# Walking a minibinder across an AsnC-family regulator

The target is an AsnC family transcriptional regulator from Chloroflexota, possibly a single domain of the full protein. Proteins of this family typically bind DNA and often respond to amino acids.

Target sequence: MPIKAYILVETSVGQTLTVVDTIRGFEGIDIVDVVTGPYDIIAIFHAKDMTEIGTLVTEKIHNVDGVLRAVTCIATGN

The binder is a 69-residue minibinder. Two of its segments matter most here: a helix that includes residues 35 to 54, and a strand near the C-terminus, from 62 to 68, joined to it by a loop.

Starting binder sequence: SNAEVFELEGMTLAELEEKREEVAKEIRENPDADPEAYEQLAIYSIAIDEAKSKGLEKYRGPIEVVKDN

The two are predicted to dock like this:
């Protein structure tokens, strides 16, 4: 069964829209929205397994210029 | 790895939505709300989405929160 992850991303000042555009191009990304608060972006990612989520976060999201940190919420018990 | 586990012990969709609204209200009333409140909002949101998409009467199980610095 596919796994859904919510990813909260904090960006550098002035980089949010550029980061949004970049993340929207990643395979498996469903929704990418700008939010207010301590995080700037919320994204929904559909993955086949935990390895794909780890690869997205460590190999893709963190390599985007302007990303300061990310928090990933994953439902694994169903 | 900074993984925390938030264990949901069998909550109905109505209970999940109520908890999500409680957290959302805290955020609306406190502009400097703790980042953990936003994490809780995401936790309940994913549980609600999963319960709806899978037709679950109750959502049970861990939600992993992975924080990368």
């Amino acid at each position: 069964m596919p796994i859904k992850a919510y990813i909260l991303v904090e960006t550098s000042v002035g980089q949010t829209l550029t980061v949004v555009d970049t993340i929207r191009g990643f395979e498996g990304i469903d929704i990418v929205d700008v939010v207010t608060g301590p995080y700037d972006i919320i994204a929904i990612f559909h993955a086949k397994d935990m390895t794909e989520i780890g690869t997205l976060v460590t190999e893709k999201i963190h390599n985007v210029d302007g990303v300061l940190r990310a928090v990933t919420c994953i439902a694994t018990g169903n | 790895s900074n993984a925390e586990v938030f264990e949901l012990e069998g909550m109905t969709l109505a209970e999940l939505e109520e908890k999500r609204e409680e957290v959302a209200k805290e955020i609306r009333e406190n502009p400097d709300a703790d980042p953990e409140a936003y994490e809780q909002l995401a936790i309940y949101s994913i549980a609600i989405d999963e319960a709806k998409s899978k037709g679950l009467e109750k959502y049970r199980g861990p939600i992993e929160v992975v924080k990368d610095n």

The starting design has no dependable placement on the target, so none of its residues can be assigned a partner yet. Every structure and every outcome below is computed, not measured in an experiment; whether any of these designs binds is unknown. Each variant is compared with the template, meaning the best design so far.

## P62T and D68I

Both swaps sit in the C-terminal strand. P62T replaces a rigid proline with a small polar residue, and D68I replaces a negative charge with a greasy, branched side chain. What P62 and D68 touch is unknown, because the template has no reliable placement.

Together the swaps are expected to hurt, and the template stays as it is. The variant has no reliable placement either, so the contacts offer no reason.

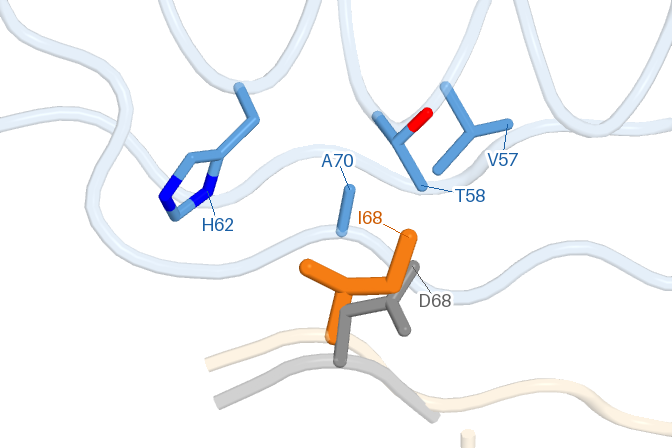
Close-up of D68I near target residues V57, T58, H62 and A70, with the old side chain in gray, the new one in orange and the target in blue. Here and below, any dashes link polar atoms that lie close in one sampled model; some don't hold up in repeat predictions, and the text doesn't count them.

## E50A, I63M and V65I

E50A trims a charged helix residue to a methyl group. I63M and V65I exchange one hydrophobic strand residue for another, the first more flexible and the second larger. The old residues' contacts are still undefined.

Predicted affinity falls, and all three swaps are dropped. With no trustworthy interface before or after, the result cannot be traced to any one of them.

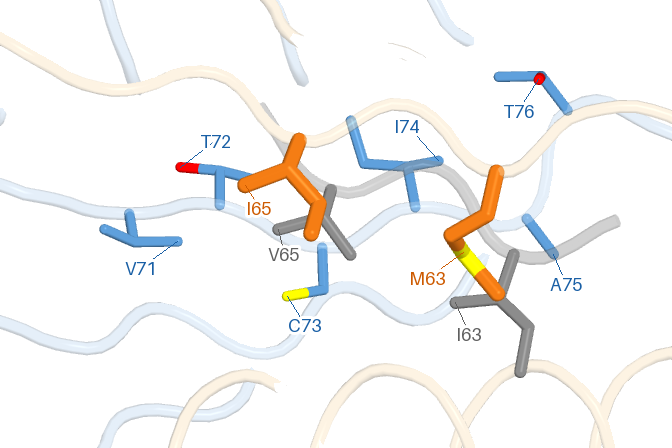
Close-up of I63M and V65I near target residues V71 to T76.

## Y38W

This single swap is in the helix. Y38 is aromatic with a polar hydroxyl; tryptophan is larger, with a broader aromatic surface. Again, the template shows no dependable contacts for the old residue.

The swap is expected to enhance affinity, and W38 joins the template. The model now settles on a placement, with W38 lying against the target loop V35, T36, G37, P38 and Y39. A likely reason is that the larger aromatic surface covers more of this loop.

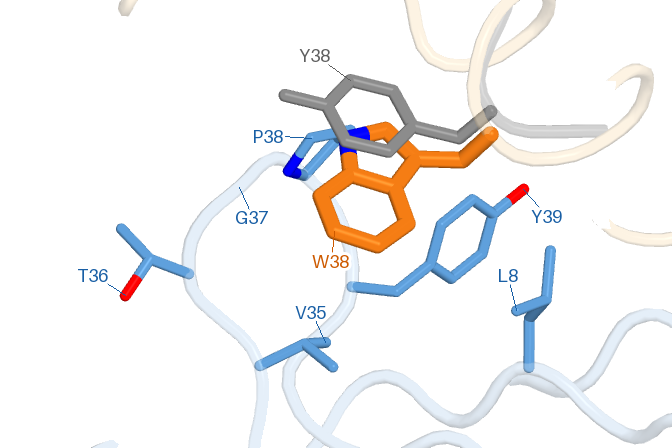
Close-up of Y38W near target residues L8 and V35 to Y39.

## I63V

With a placement to inspect, I63 can be seen resting against the target's A75, in an edge strand of the site. Valine keeps the hydrophobic character but is one carbon shorter.

Predicted affinity rises, and V63 is kept. Its own contact actually shrinks to a light touch on I74, while the binder's Y59 gains a side-chain hydrogen bond to the backbone of T76. That new bond may contribute, but the contacts do not fully explain the gain.

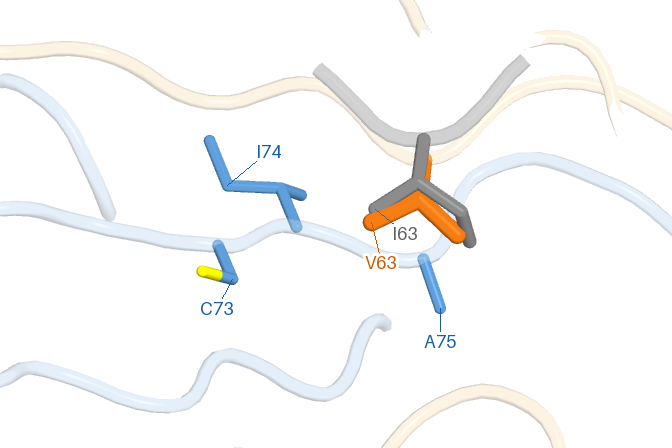
Close-up of I63V near target residues C73, I74 and A75.

## A42V, D49I and G61T

A42, in the helix, lightly touches the target's Y6, L8 and C73. D49, further along the helix, forms a salt bridge with K4 and a hydrogen bond to Y6. G61, in the loop, grazes G77. The swaps make A42 and G61 bulkier and replace the charge at 49 with a hydrophobic group.

Predicted affinity falls sharply, and the template is unchanged. The dependable placement disappears. Isoleucine cannot form D49's salt bridge, which probably matters, but the three swaps are not separated here.

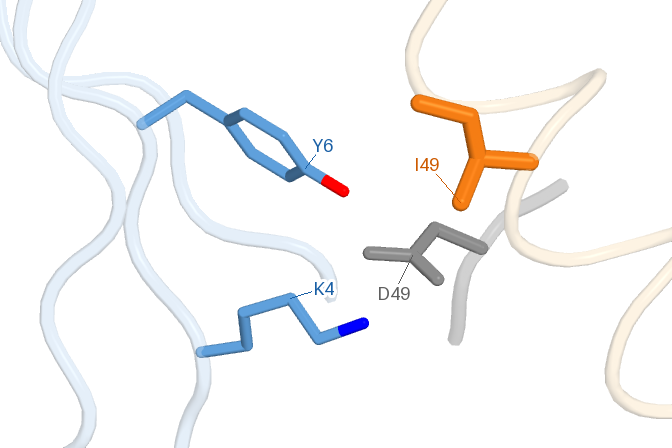
Close-up of D49I near target residues K4 and Y6.

## K67R and D68Q

Both swaps are in the C-terminal strand. K67 lies against the target's V71, and D68 pairs backbone to backbone with A70. Arginine keeps the positive charge at 67; glutamine removes the negative charge at 68 and is longer.

The pair is expected to help, and both swaps are carried forward. R67 still covers V71. Q68 keeps the backbone pairing and adds side-chain contact with V57, including a hydrogen bond to its backbone. Elsewhere, E39 now rests on Y39, E64 on T76, and the backbone of P62 bonds to T76. Glutamine's longer, uncharged side chain plausibly helps it reach V57.

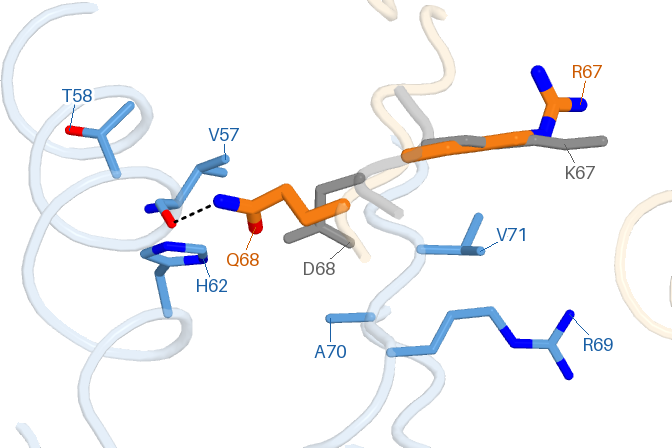
Close-up of D68Q and K67R near target residues V57, T58, H62, R69, A70 and V71.

## V65S

V65, in the middle of the same strand, makes light contact with V71, T72 and C73. Serine is smaller and polar. This is the only swap.

Predicted affinity drops by a large margin, so V65 stays. The variant loses its reliable placement. The likely reason is the loss of hydrophobic surface in the middle of the strand.

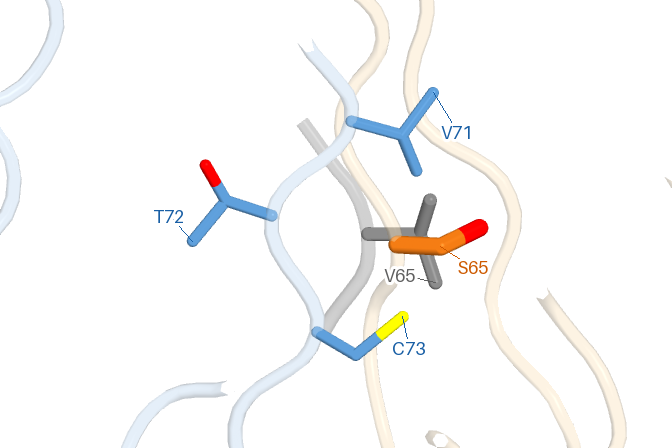
Close-up of V65S near target residues V71, T72 and C73.

## D49K

D49 still holds its salt bridge with K4 and its hydrogen bond to Y6. This swap, made alone, reverses the charge.

The change is expected to hurt badly, and D49 remains in the template. No dependable placement survives. A lysine here would bring a second positive charge towards K4, so repulsion in place of attraction is the probable cause.

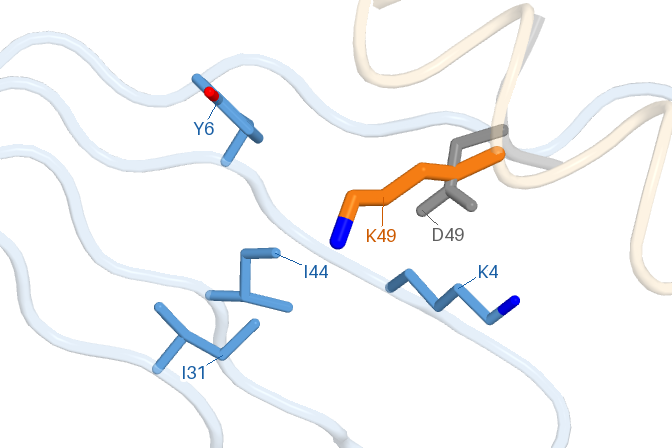
Close-up of D49K near target residues K4, Y6, I31 and I44.

## A51I and Q68L

A51, late in the helix, only brushes N78; isoleucine is much bulkier. Q68 bonds to the backbone of V57 through its side chain and pairs with A70 through its backbone. Leucine is hydrophobic and cannot make the side-chain bond.

Predicted affinity falls steeply, and neither swap is kept. The placement is lost again. Losing glutamine's polar group may be part of the reason, though A51I could be equally responsible.

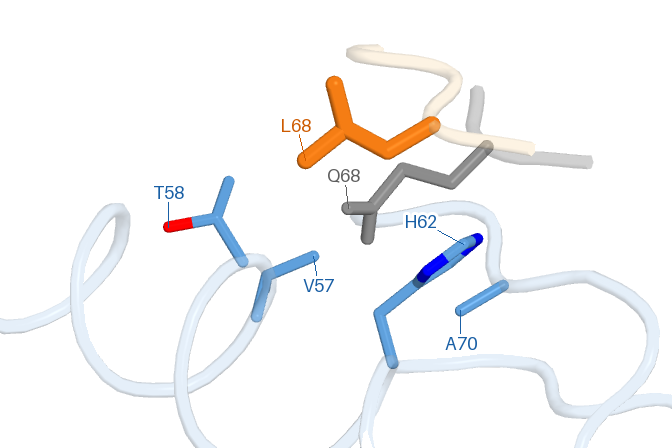
Close-up of Q68L near target residues V57, T58, H62 and A70.

## N2T, E64L and V66I

N2, in the binder's first strand, has no steady contact with the target. E64 pairs backbone to backbone with I74 and rests on T76; V66 pairs the same way with T72. The strand swaps replace a charge with leucine and enlarge a valine.

This trio is expected to enhance affinity, and all three enter the template. Both backbone pairings persist, while L64 now covers I74 and I66 reaches V57. T2 still touches nothing steadily. Y59 loses its bonds to the T76 and G77 backbones, and I46 loses A5, but the backbone of G61 gains a bond to N78. Added hydrophobic contact along the strand is a reasonable explanation.

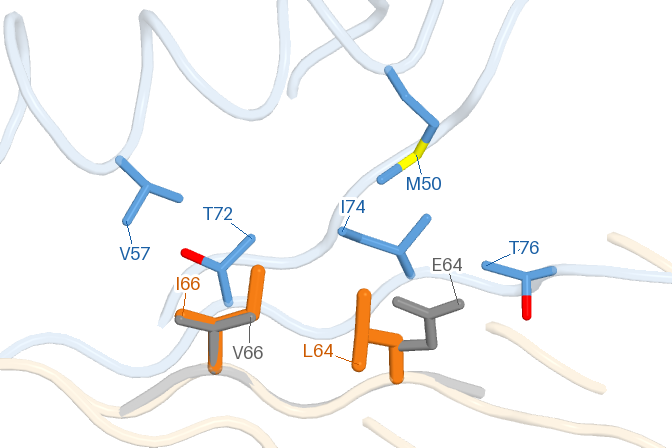
Close-up of E64L and V66I near target residues M50, V57, T72, I74 and T76.

## I46V and L56I

I46, in the helix, rests against K4, Y6 and A75. L56, in the loop, covers N78. Both swaps stay hydrophobic: valine is smaller than isoleucine, and isoleucine differs from leucine only in where it branches.

Predicted affinity rises, and both swaps are retained. V46 keeps K4 and Y6, trades A75 for A5 and C73, and I56 still covers N78. A42 now meets L8, Y59 bonds to N78, and the backbone bond to N78 passes from G61 to R60. The smaller valine may fit this strand surface more easily, but the swaps' effects are not separated.

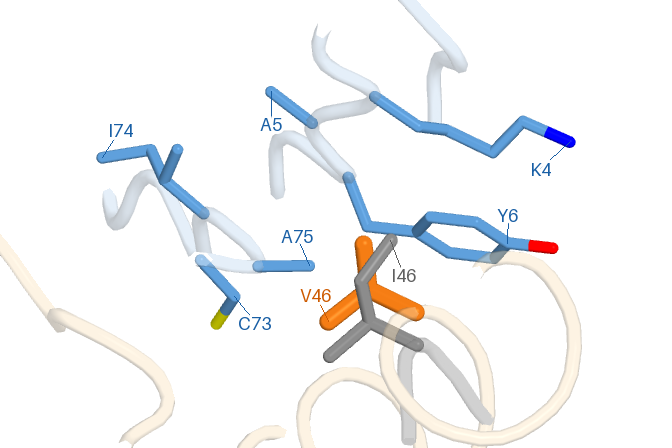
Close-up of I46V near target residues K4, A5, Y6, C73, I74 and A75.

## K54R and I66K

K54, at the end of the helix, lies against M1. I66 covers V57 and I74 while its backbone pairs with T72. Arginine preserves the charge at 54; lysine introduces one at 66.

The pair is expected to reduce affinity, and the template stands. R54 gains hydrogen bonds to N78 and to the backbone of G77, yet K66 retains only its backbone pairing. Replacing a greasy side chain with a charged one over V57 and I74 is the likelier cost.

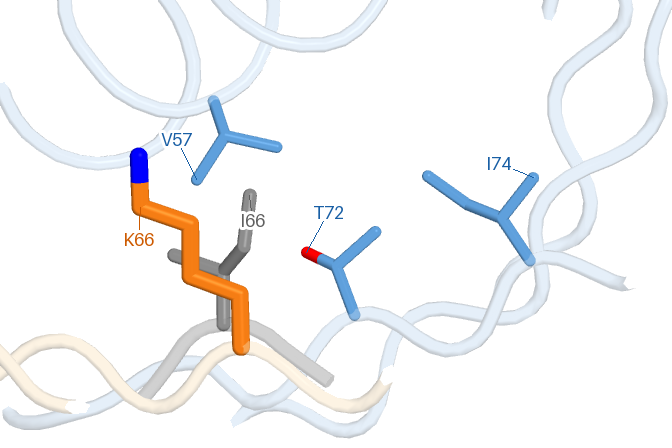
Close-up of I66K near target residues V57, T72 and I74.

## E39Q and D49H

E39 touches L8, Y39 and V71 and hydrogen-bonds to Y39. D49 keeps its salt bridge with K4 and its bond to Y6. Glutamine removes the charge at 39 but remains polar; histidine replaces the acid at 49 with a ring.

Predicted affinity falls sharply, and both acids stay. Q39 retains only light contacts and loses Y39, while H49 still touches K4 without the salt bridge or the bond to Y6. Loss of negative charge beside K4 is a probable contributor, although the swaps come together.

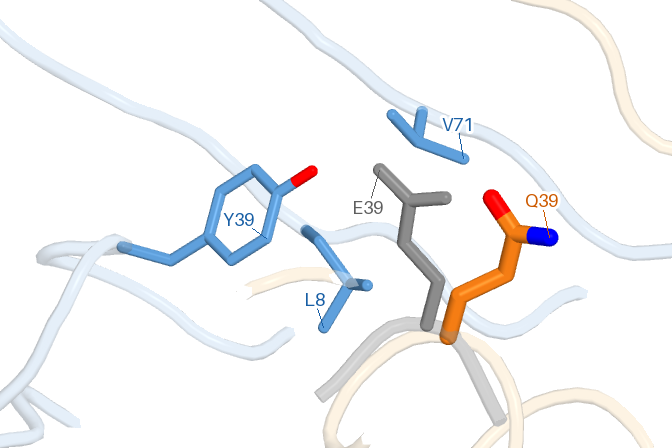
Close-up of E39Q near target residues L8, Y39 and V71.

## D32G and P62N

D32, in the loop before the helix, has no steady target contact. P62 begins the C-terminal strand and bonds to T76 through its backbone. Glycine adds flexibility at 32; asparagine replaces proline's ring with a polar side chain.

The two swaps are expected to help, and both are adopted. N62 keeps its backbone pairing with T76, and G61 regains a backbone bond to N78. V46 shifts from K4 and A5 towards I74, while L64 loses its side-chain contact with I74. These mixed changes do not clearly explain the improvement.

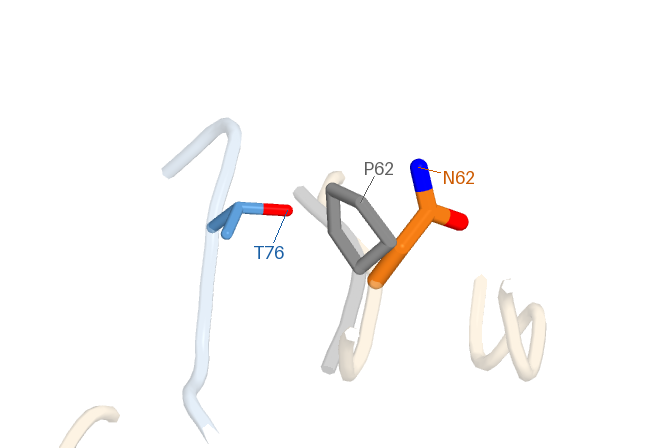
Close-up of P62N near target residue T76.

## D34T and E39M

D34, just before the helix, grazes P38. E39 hydrogen-bonds to Y39 and rests on Y39 and V71. Both swaps remove a negative charge, and methionine is also hydrophobic.

Predicted affinity falls, so neither is kept. T34 still grazes P38, but M39 holds only V71. Methionine cannot replace the hydrogen bond to Y39, which may be the main loss.

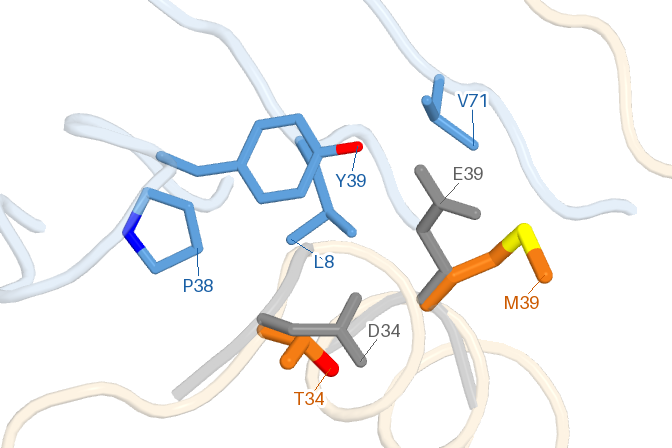
Close-up of E39M and D34T near target residues L8, P38, Y39 and V71.

## I43R and V46I

I43 lightly touches C73 from the helix. V46 rests against Y6, C73 and I74. Arginine brings length and positive charge to 43, while isoleucine restores the larger side chain at 46.

The combination is expected to hurt severely, and the template does not change. R43 still only grazes C73; I46 touches K4, Y6 and I74 but loses C73. P35 and V63 also lose contacts, with R69 and C73. These modest shifts do not account for so large a fall.

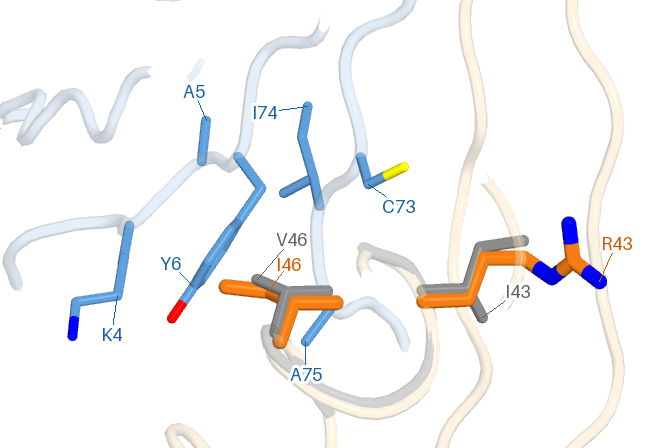
Close-up of V46I and I43R near target residues K4, A5, Y6, C73, I74 and A75.

## Y59W and Q68I

Y59, in the loop, hydrogen-bonds to N78 and rests on it. Q68 bonds to the V57 backbone through its side chain and pairs with A70 through its backbone. Tryptophan is larger than tyrosine; isoleucine is hydrophobic.

Predicted affinity falls, and both original residues stay. W59 covers A75 and N78 but loses the hydrogen bond. I68 keeps the A70 pairing and touches V57 and H62, without the side-chain bond. More surface contact does not appear to repay the lost polar bonds.

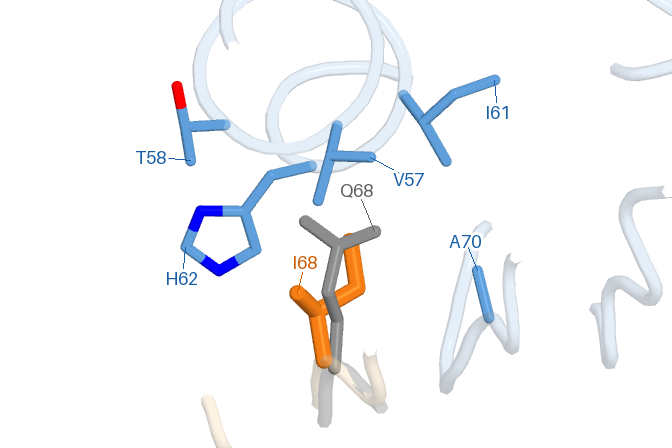
Close-up of Q68I near target residues V57, T58, I61, H62 and A70.

## The best design

The template after D32G and P62N is the best design overall. Its predicted affinity is far above the starting design's, and its modelled interface is confident.

Final binder sequence: STAEVFELEGMTLAELEEKREEVAKEIRENPGADPEAWEQLAIYSVAIDEAKSKGIEKYRGNVLVIRQN

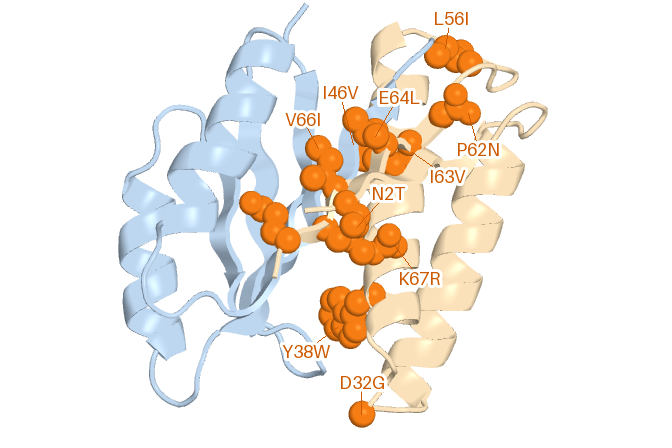
The whole final complex, with the target in pale blue, the binder in pale orange and the side chains that differ from the start as orange spheres.

## What this target wants from a binder

The predictions favor a helix and a strand working together. On the helix, position 38 wants a large aromatic over the target's V35 to Y39 loop; Y38W helps on its own. Position 49 wants an acid facing K4 and Y6: lysine alone is predicted to be very damaging, and isoleucine and histidine fail in company. Position 39 seems to prefer glutamate beside Y39, since glutamine and methionine both lose, though never alone. Position 46 appears to suit valine over isoleucine, again only in paired tests.

Along the strand, backbone pairing with A70, T72, I74 and T76 runs through the binder's 68, 66, 64 and 62. Position 65 needs a hydrophobic side chain, as V65S shows by itself, and position 63 favors valine. Hydrophobic residues at 64 and 66 look useful, while lysine at 66 looks costly. Position 68 favors glutamine for its bond to V57; isoleucine and leucine lose each time, always alongside other swaps. In the loop, tyrosine at 59 offers a hydrogen bond to N78 that tryptophan does not keep.

The predictions advise against placing positive charge near K4, polar or charged side chains where the strand needs grease, and extra hydrophobic bulk bought at the price of a specific polar contact.